Researcher: The target is sulfurtransferase complex subunit TusB from Buchnera aphidicola: MLHILSNSPFKIDISVMFNMLSSQDGLIALQDGVLIALNNNFFISDLIKYSKNIYVLQEDVLIRGISDNISSKIKLINYCEFVTLTEKYNKFINW

The starting minibinder is: NAKRRLIKRFVKIYRSMFDKRYGDEEFSRGFSEDDFDDFVDELLAAVDDDDDEKADELAEKYRDSPPSEFIDSLIMAMLAVRRQ

Structure prediction before any mutation:
């Protein structure tokens, strides 16, 4: 399953997402969801503990001016890589 | 034909993203579900015709509207699918 986080992690019950995230799942953060990848964020250690397939859309990081604050443990991808990523999963869930 | 399936997949993903946020008046003010459907139809035609000028016009149409970032994201995704 691919989890798509487009809402700010500070505006939703993010613990529900963590409870549904398994090691087989991927996560792509885009729009306000990219805030989950901030280096001083409480969520990073939990994210990388549960899944190795954690991605953040580079374009949305750039628009928000937070490139210098993104955790080095999170992979930045572009739209072409996002398209390729969606081909690896049969099911999607939006947050 | 493979591109067609990928396009439909992305429209479904973005429809689900839109539906999740549609009840938020700050997100959906001035952009109805009918506007979304009309937008998708116009975007798919522009992508099928390789009409970059039309895609730019669609982005400009919503630049100052609340869902403009969502709309820009969908356009960028469709252009990325076309490049596959």
């Amino acid at each position: 399953m691919l989890h798509i986080l487009s809402n700010s992690p500070f505006k939703i019950d993010i613990s529900v997402m963590f409870n549904m995230l398994s090691s087989q799942d991927g996560l792509i953060a885009l729009q306000d969801g990219v805030l989950i990848a901030l280096n001083n964020n409480f969520f990073i250690s939990d994210l990388i503990k549960y899944s190795k397939n954690i991605y953040v859309l580079q374009e949305d990081v750039l628009i928000r001016g937070i490139s210098d604050n993104i955790s080095s443990k999170i992979k930045l991808i572009n739209y072409c890589e996002f398209v390729t990523l969606t081909e690896k999963y049969n099911k999607f869930i939006n947050w | 034909n493979a591109k067609r399936r990928l396009i439909k997949r992305f429209v479904k993903i973005y429809r689900s993203m839109f539906d999740k946020r549609y009840g938020d008046e700050e997100f959906s003010r001035g952009f109805s579900e009918d506007d979304f459907d009309d937008f998708v139809d116009e975007l798919l035609a522009a992508v099928d015709d390789d009409d970059d000028e039309k895609a730019d016009e669609l982005a400009e149409k919503y630049r100052d509207s609340p869902p403009s970032e969502f709309i820009d994201s969908l356009i960028m995704a469709m252009l990325a699918v076309r490049r596959q």

Modeller: All the structures and binding outcomes here come from computation, not from measurement.

Researcher: The binder's R21, in helix 1, only grazes the target's S6, N7 and Q31. Is R21->Q likely to hurt the interaction?

Modeller: No, the predicted interaction stays about the same. Glutamine hydrogen-bonds to S6, and the binder's M17 settles against the target's S6 and L30, but these contacts bring no clear benefit. We keep the starting design.

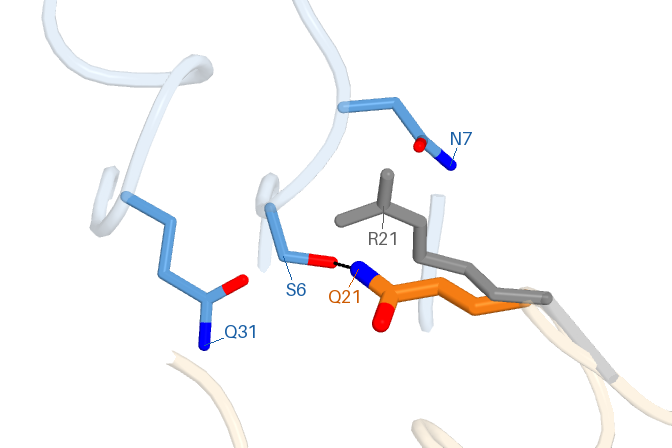
R21->Q near target S6, N7 and Q31, with the old side chain gray, the new one orange and target residues blue. Dashes in these pictures mark polar contacts in a single prediction; only those that persist from model to model count as bonds in the text.

Researcher: Also in helix 1, Y14 lightly brushes the target's Y79 and F82. Is Y14->W likely to make the binder stickier?

Modeller: No, it is predicted to be far less sticky. Tryptophan does rest against F82, so the contacts don't explain the loss. Its larger ring system may be hard to accommodate here.

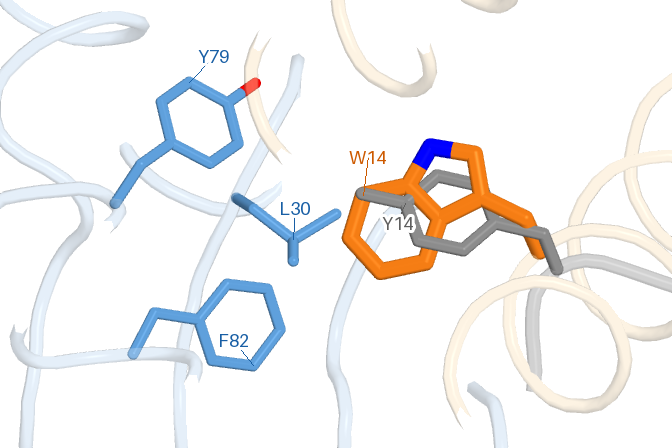
Y14->W with target L30, Y79 and F82.

Researcher: Back to R21 and its faint contact with the target's S6, N7 and Q31. Evaluate R21->M: better binder, worse or equivalent?

Modeller: A better binder, by prediction. Methionine lies against S6 and Q31. The binder's M17 gains contact with the target's S6 and L30, and its K20 makes a backbone hydrogen bond to N7. Glutamine brought the same M17 contacts, so the difference may be how a flexible, nonpolar chain fits this surface. This becomes the working design.

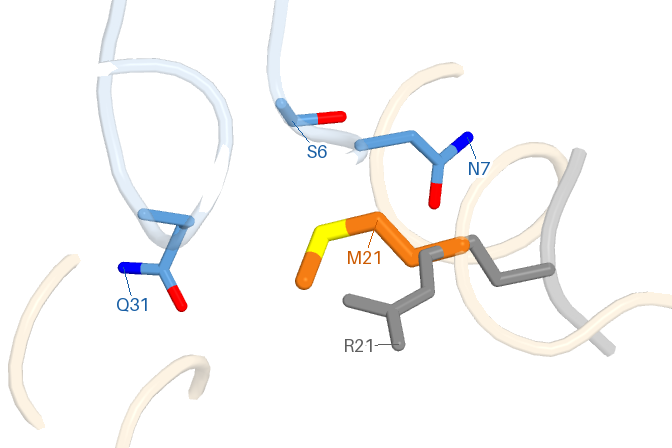
R21->M with target S6, N7 and Q31.

Researcher: In that design, Y14 sits against the target's F82. Could Y14->H give a tighter hold?

Modeller: No, a much looser hold is predicted, with no dependable bound arrangement. Histidine is smaller and more polar than tyrosine. Since tryptophan also fails, the site seems to need a particular size and shape of ring.

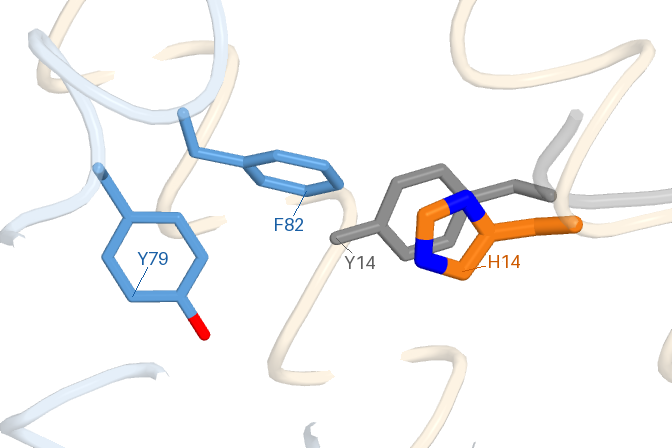
Y14->H overlaid on the earlier design's pose, with target Y79 and F82.

Researcher: The binder's M21 rests on the target's S6 and Q31. Would M21->T hurt the interaction?

Modeller: Yes, it likely hurts. Threonine hydrogen-bonds to the target's N7, but the binder's K20 loses its own bond there, and its E69 comes away from the target's Q31 and I63. A short, branched side chain probably cannot cover the same surface. As with glutamine, a new hydrogen bond doesn't mean an improvement. Methionine stays.

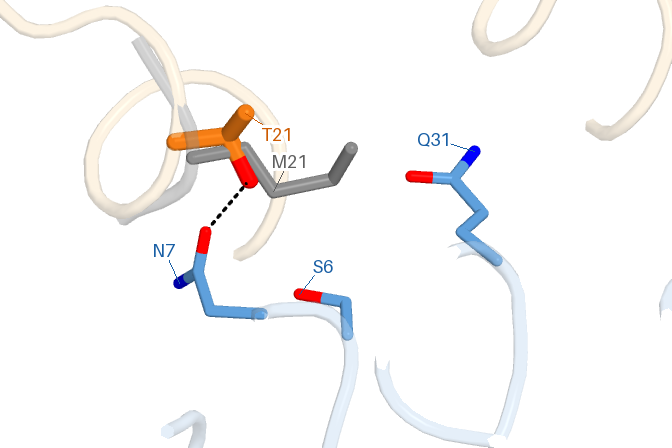
M21->T with target S6, N7 and Q31.

Researcher: I13, in helix 1, nestles among the target's I4, T86 and F92. Is I13->Y likely to make the binder stickier?

Modeller: No, likely far less sticky, and the model cannot place the binder with any certainty. That largely hydrophobic patch suits isoleucine, and probably has no room for a long ring tipped with a hydroxyl.

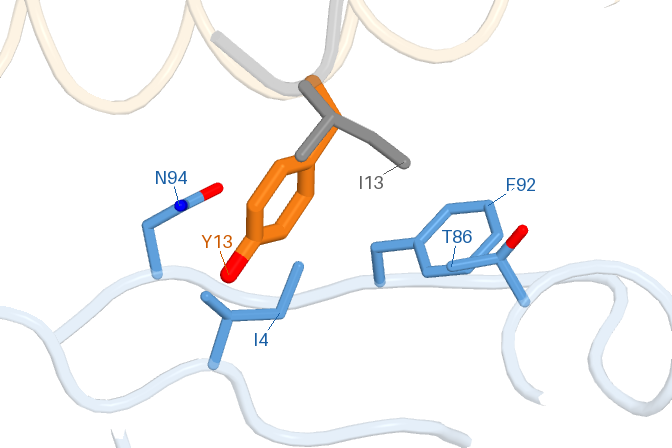
I13->Y overlaid on the earlier design's pose, with target I4, T86, F92 and N94.

Researcher: R83, in the binder's helix 5, just skims the target's C80. How does R83->E compare: better, worse or equivalent?

Modeller: About equivalent in the prediction. Glutamate makes no lasting contact with the target. The position is peripheral, which probably explains why reversing its charge matters so little. The working design keeps arginine.

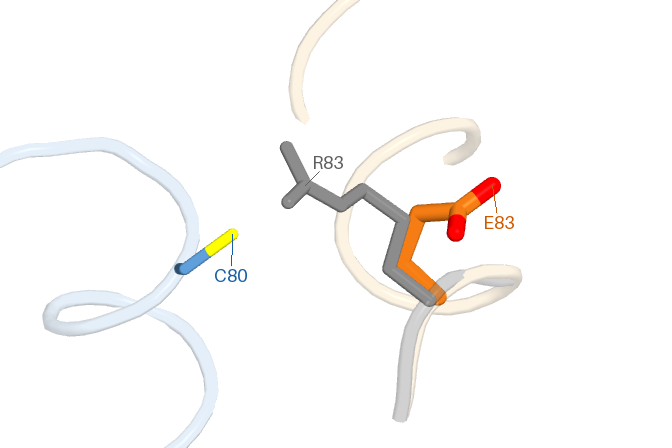
R83->E with target C80.

Researcher: Take Y14 again, resting on the target's F82. Could Y14->R tighten the hold?

Modeller: No, the modelled hold is looser, though the loss is smaller than with tryptophan or histidine. Arginine reaches the target's I4 and hydrogen-bonds to S6 and N94, while the binder's I13, M17 and K20 gain contacts with N94. In exchange, I13 leaves I4, and M17 leaves S6 and L30. The new polar contacts apparently don't repay the lost packing, so tyrosine stays.

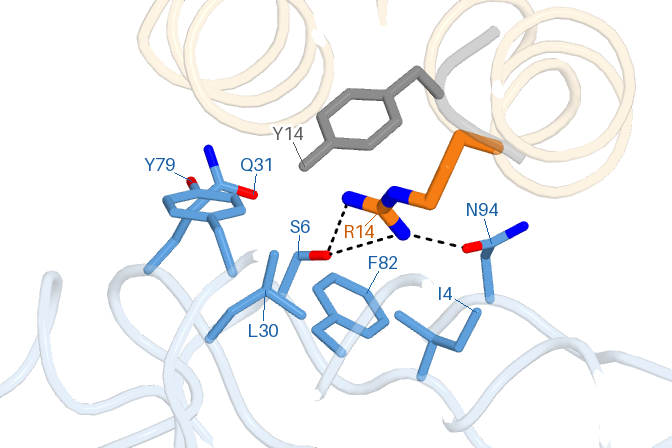
Y14->R with target I4, S6, L30, Q31, Y79, F82 and N94.

Researcher: In helix 5, E69 lies against the target's Q31 and I63 and forms a salt bridge with R64, but it is also near the negatively charged D60. Is E69->A likely to hurt?

Modeller: Yes, it is predicted to hurt badly. Alanine keeps only a glancing contact with Q31. The salt bridge and packing seem to be worth much more than any relief from repulsion by D60.

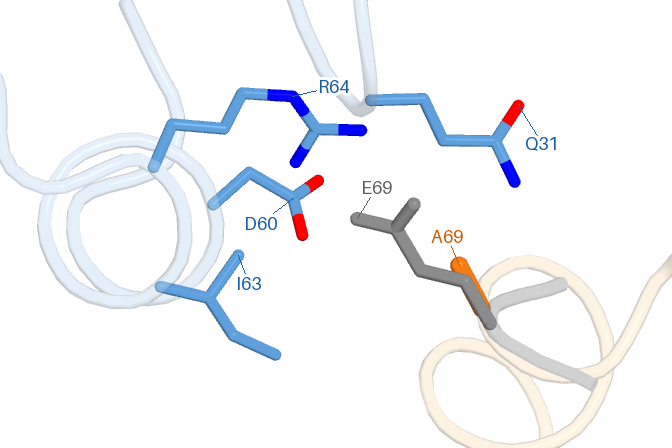
E69->A with target Q31, D60, I63 and R64.

Researcher: One turn along, the binder's S73 hydrogen-bonds to the target's Y79. Would S73->A make it stickier?

Modeller: No, likely much less sticky, and no reliable pose emerges. Alanine is essentially serine without the hydroxyl, which suggests that this small polar group helps seat helix 5 against Y79.

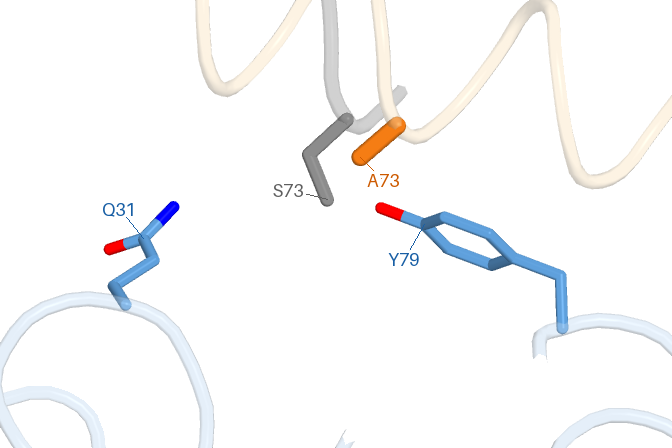
S73->A with target Q31 and Y79.

Researcher: Return to I13, packed against the target's I4, T86 and F92. Evaluate I13->E: better, worse or equivalent?

Modeller: A far worse binder is predicted, without a convincing bound position. Burying a charge against nonpolar side chains is probably costly. Together with the tyrosine result, this points to a site that wants something compact and hydrophobic.

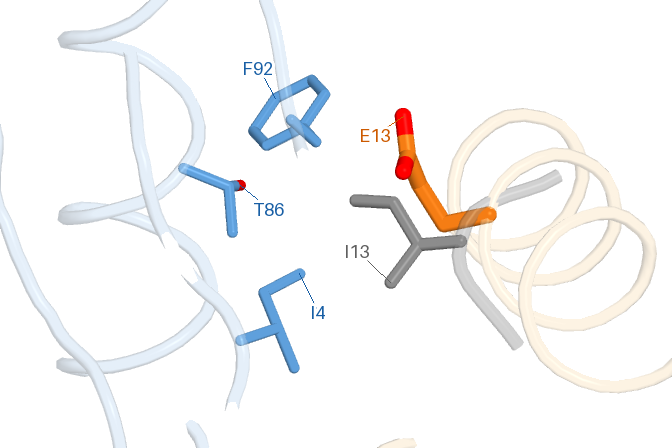
I13->E overlaid on the earlier design's pose, with target I4, T86 and F92.

Researcher: M76, in helix 5, leans on the target's Y79. Could M76->P give a tighter hold?

Modeller: No, the expected hold is far looser, and the binder finds no trustworthy placement. Proline removes methionine's reach toward the ring and lacks the backbone NH that a helix needs. Either could be responsible, and this swap can't separate them.

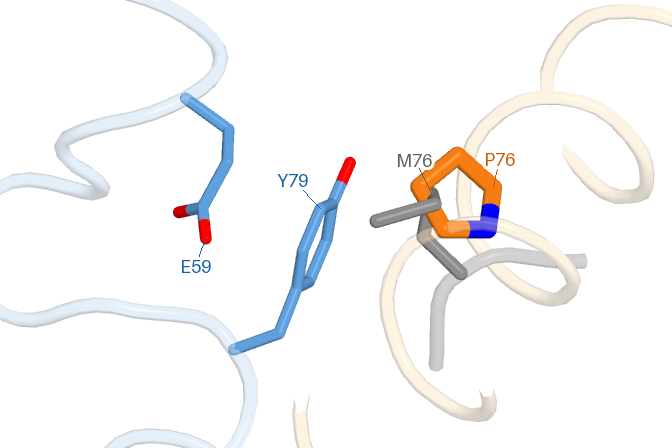
M76->P with target E59 and Y79.

Researcher: R9, in helix 1, lies along the target's F92. Is R9->E likely to harm the interaction?

Modeller: Yes, severe harm is predicted, and the pose becomes uncertain. Arginine's long chain and flat, positive tip suit an aromatic neighbour. Glutamate is shorter and may also be repelled by the target's nearby E87. Unlike position 83, this one doesn't tolerate the charge reversal.

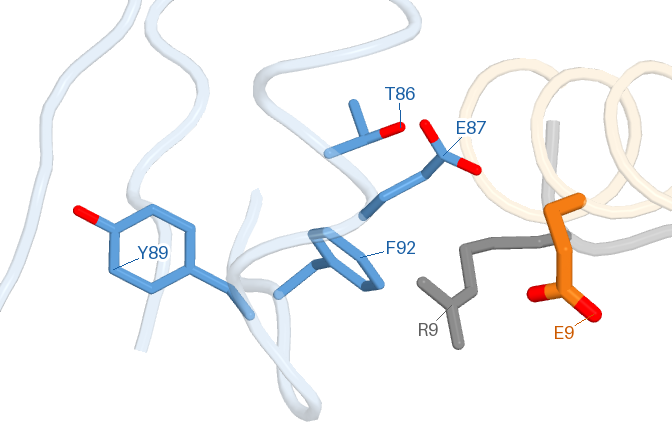
R9->E overlaid on the earlier design's pose, with target T86, E87, Y89 and F92.

Researcher: Consider E69 again, touching the target's Q31 and I63 and paired with R64, close to D60. Is E69->Y likely to be stickier?

Modeller: No, likely far less sticky, with no well-defined complex. Tyrosine offers plenty of packing surface but no negative charge. Both a small and a large neutral replacement fail, so the pairing with R64 is probably what matters.

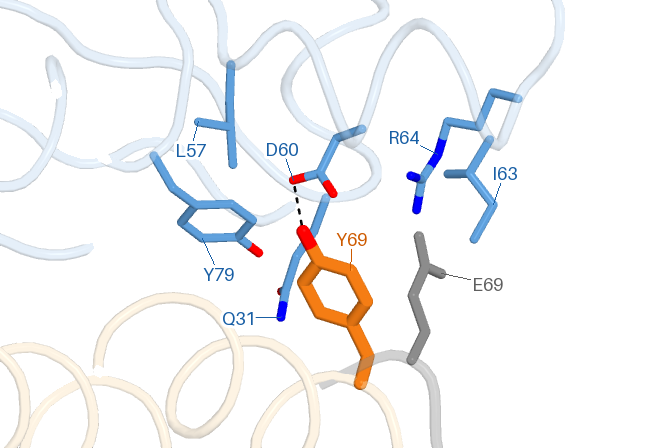
E69->Y with target Q31, L57, D60, I63, R64 and Y79.

Researcher: A77, in helix 5, sits against the target's Y79. Does A77->T make a better, worse or equivalent binder?

Modeller: A better one, the model predicts. Threonine makes only light contact with the target's Y79, F82 and V83. The binder's S16 gains packing on N94, while K20 loses its backbone bond to N7 and M21 lifts off S6 and Q31. These contacts don't readily explain the gain, though a slightly larger side chain may adjust how the helices sit. T77 joins M21 in the working design.

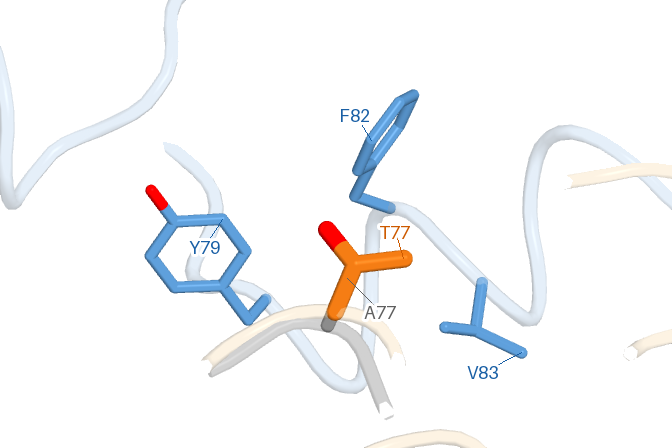
A77->T with target Y79, F82 and V83.

Researcher: The binder's G30, in helix 2, has no consistent contact with the target. Could G30->A tighten the hold?

Modeller: No, the predicted hold stays similar, and alanine doesn't engage the target either. The hydrogen bond from the binder's S73 to Y79 drops out at no clear cost, so that bond alone may not explain the S73->A result. We keep glycine.

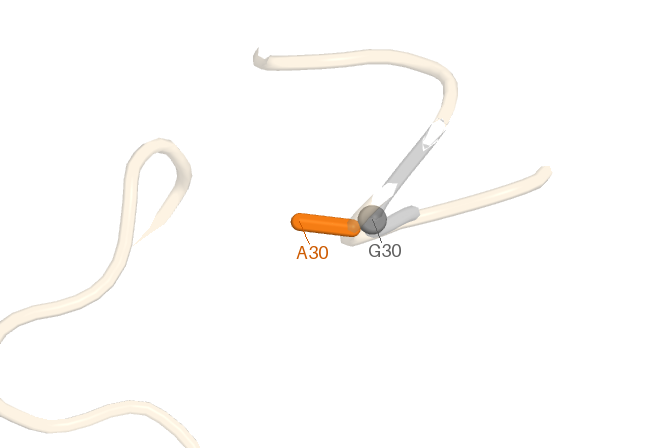
G30->A, with no target residue near enough to be drawn.

Researcher: Which design comes out best overall?

Modeller: The one carrying R21->M and A77->T, which is predicted to bind far better than the start and has a well-defined modelled interface. Its sequence is: NAKRRLIKRFVKIYRSMFDKMYGDEEFSRGFSEDDFDDFVDELLAAVDDDDDEKADELAEKYRDSPPSEFIDSLIMTMLAVRRQ

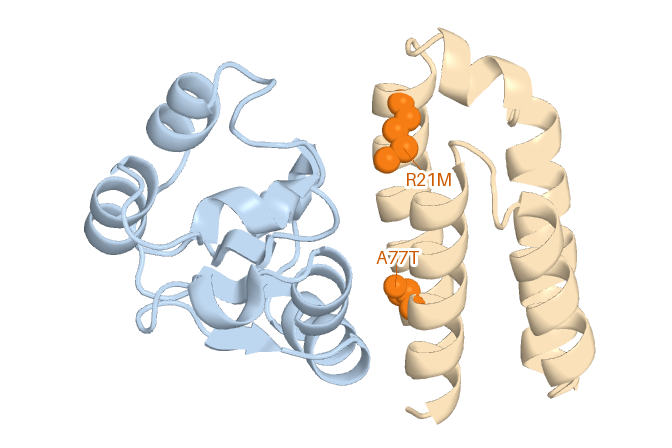
The whole final complex, with the target pale blue, the binder pale orange and the side chains that differ from the start as orange spheres.

Researcher: So what does this target want from a binder?

Modeller: The predictions favor an interface built on helices 1 and 5. In helix 1, they favor a compact hydrophobic I13 against the target's I4 and F92, a long, positive R9 along F92, and tyrosine at 14. Methionine does best of the residues tried at 21, although its direct contacts don't persist. The binder's L6 and F10 cover the area around the target's V83, S16 and K20 meet N94, and M17 meets L30, but no step tests those positions.

In helix 5, the predictions favor a negative E69 facing the target's R64, a small polar S73 and a helix-friendly M76 beside Y79, and threonine over alanine at 77. The binder's A80 and V81, with Q84 just beyond the helix, add untested packing around the target's Y79, C80 and V83. Positions 30 and 83 appear to matter little.

They argue against bulk or charge at 13, a negative charge at 9, a neutral residue at 69, proline within helix 5, and trading nonpolar packing for extra hydrogen bonds.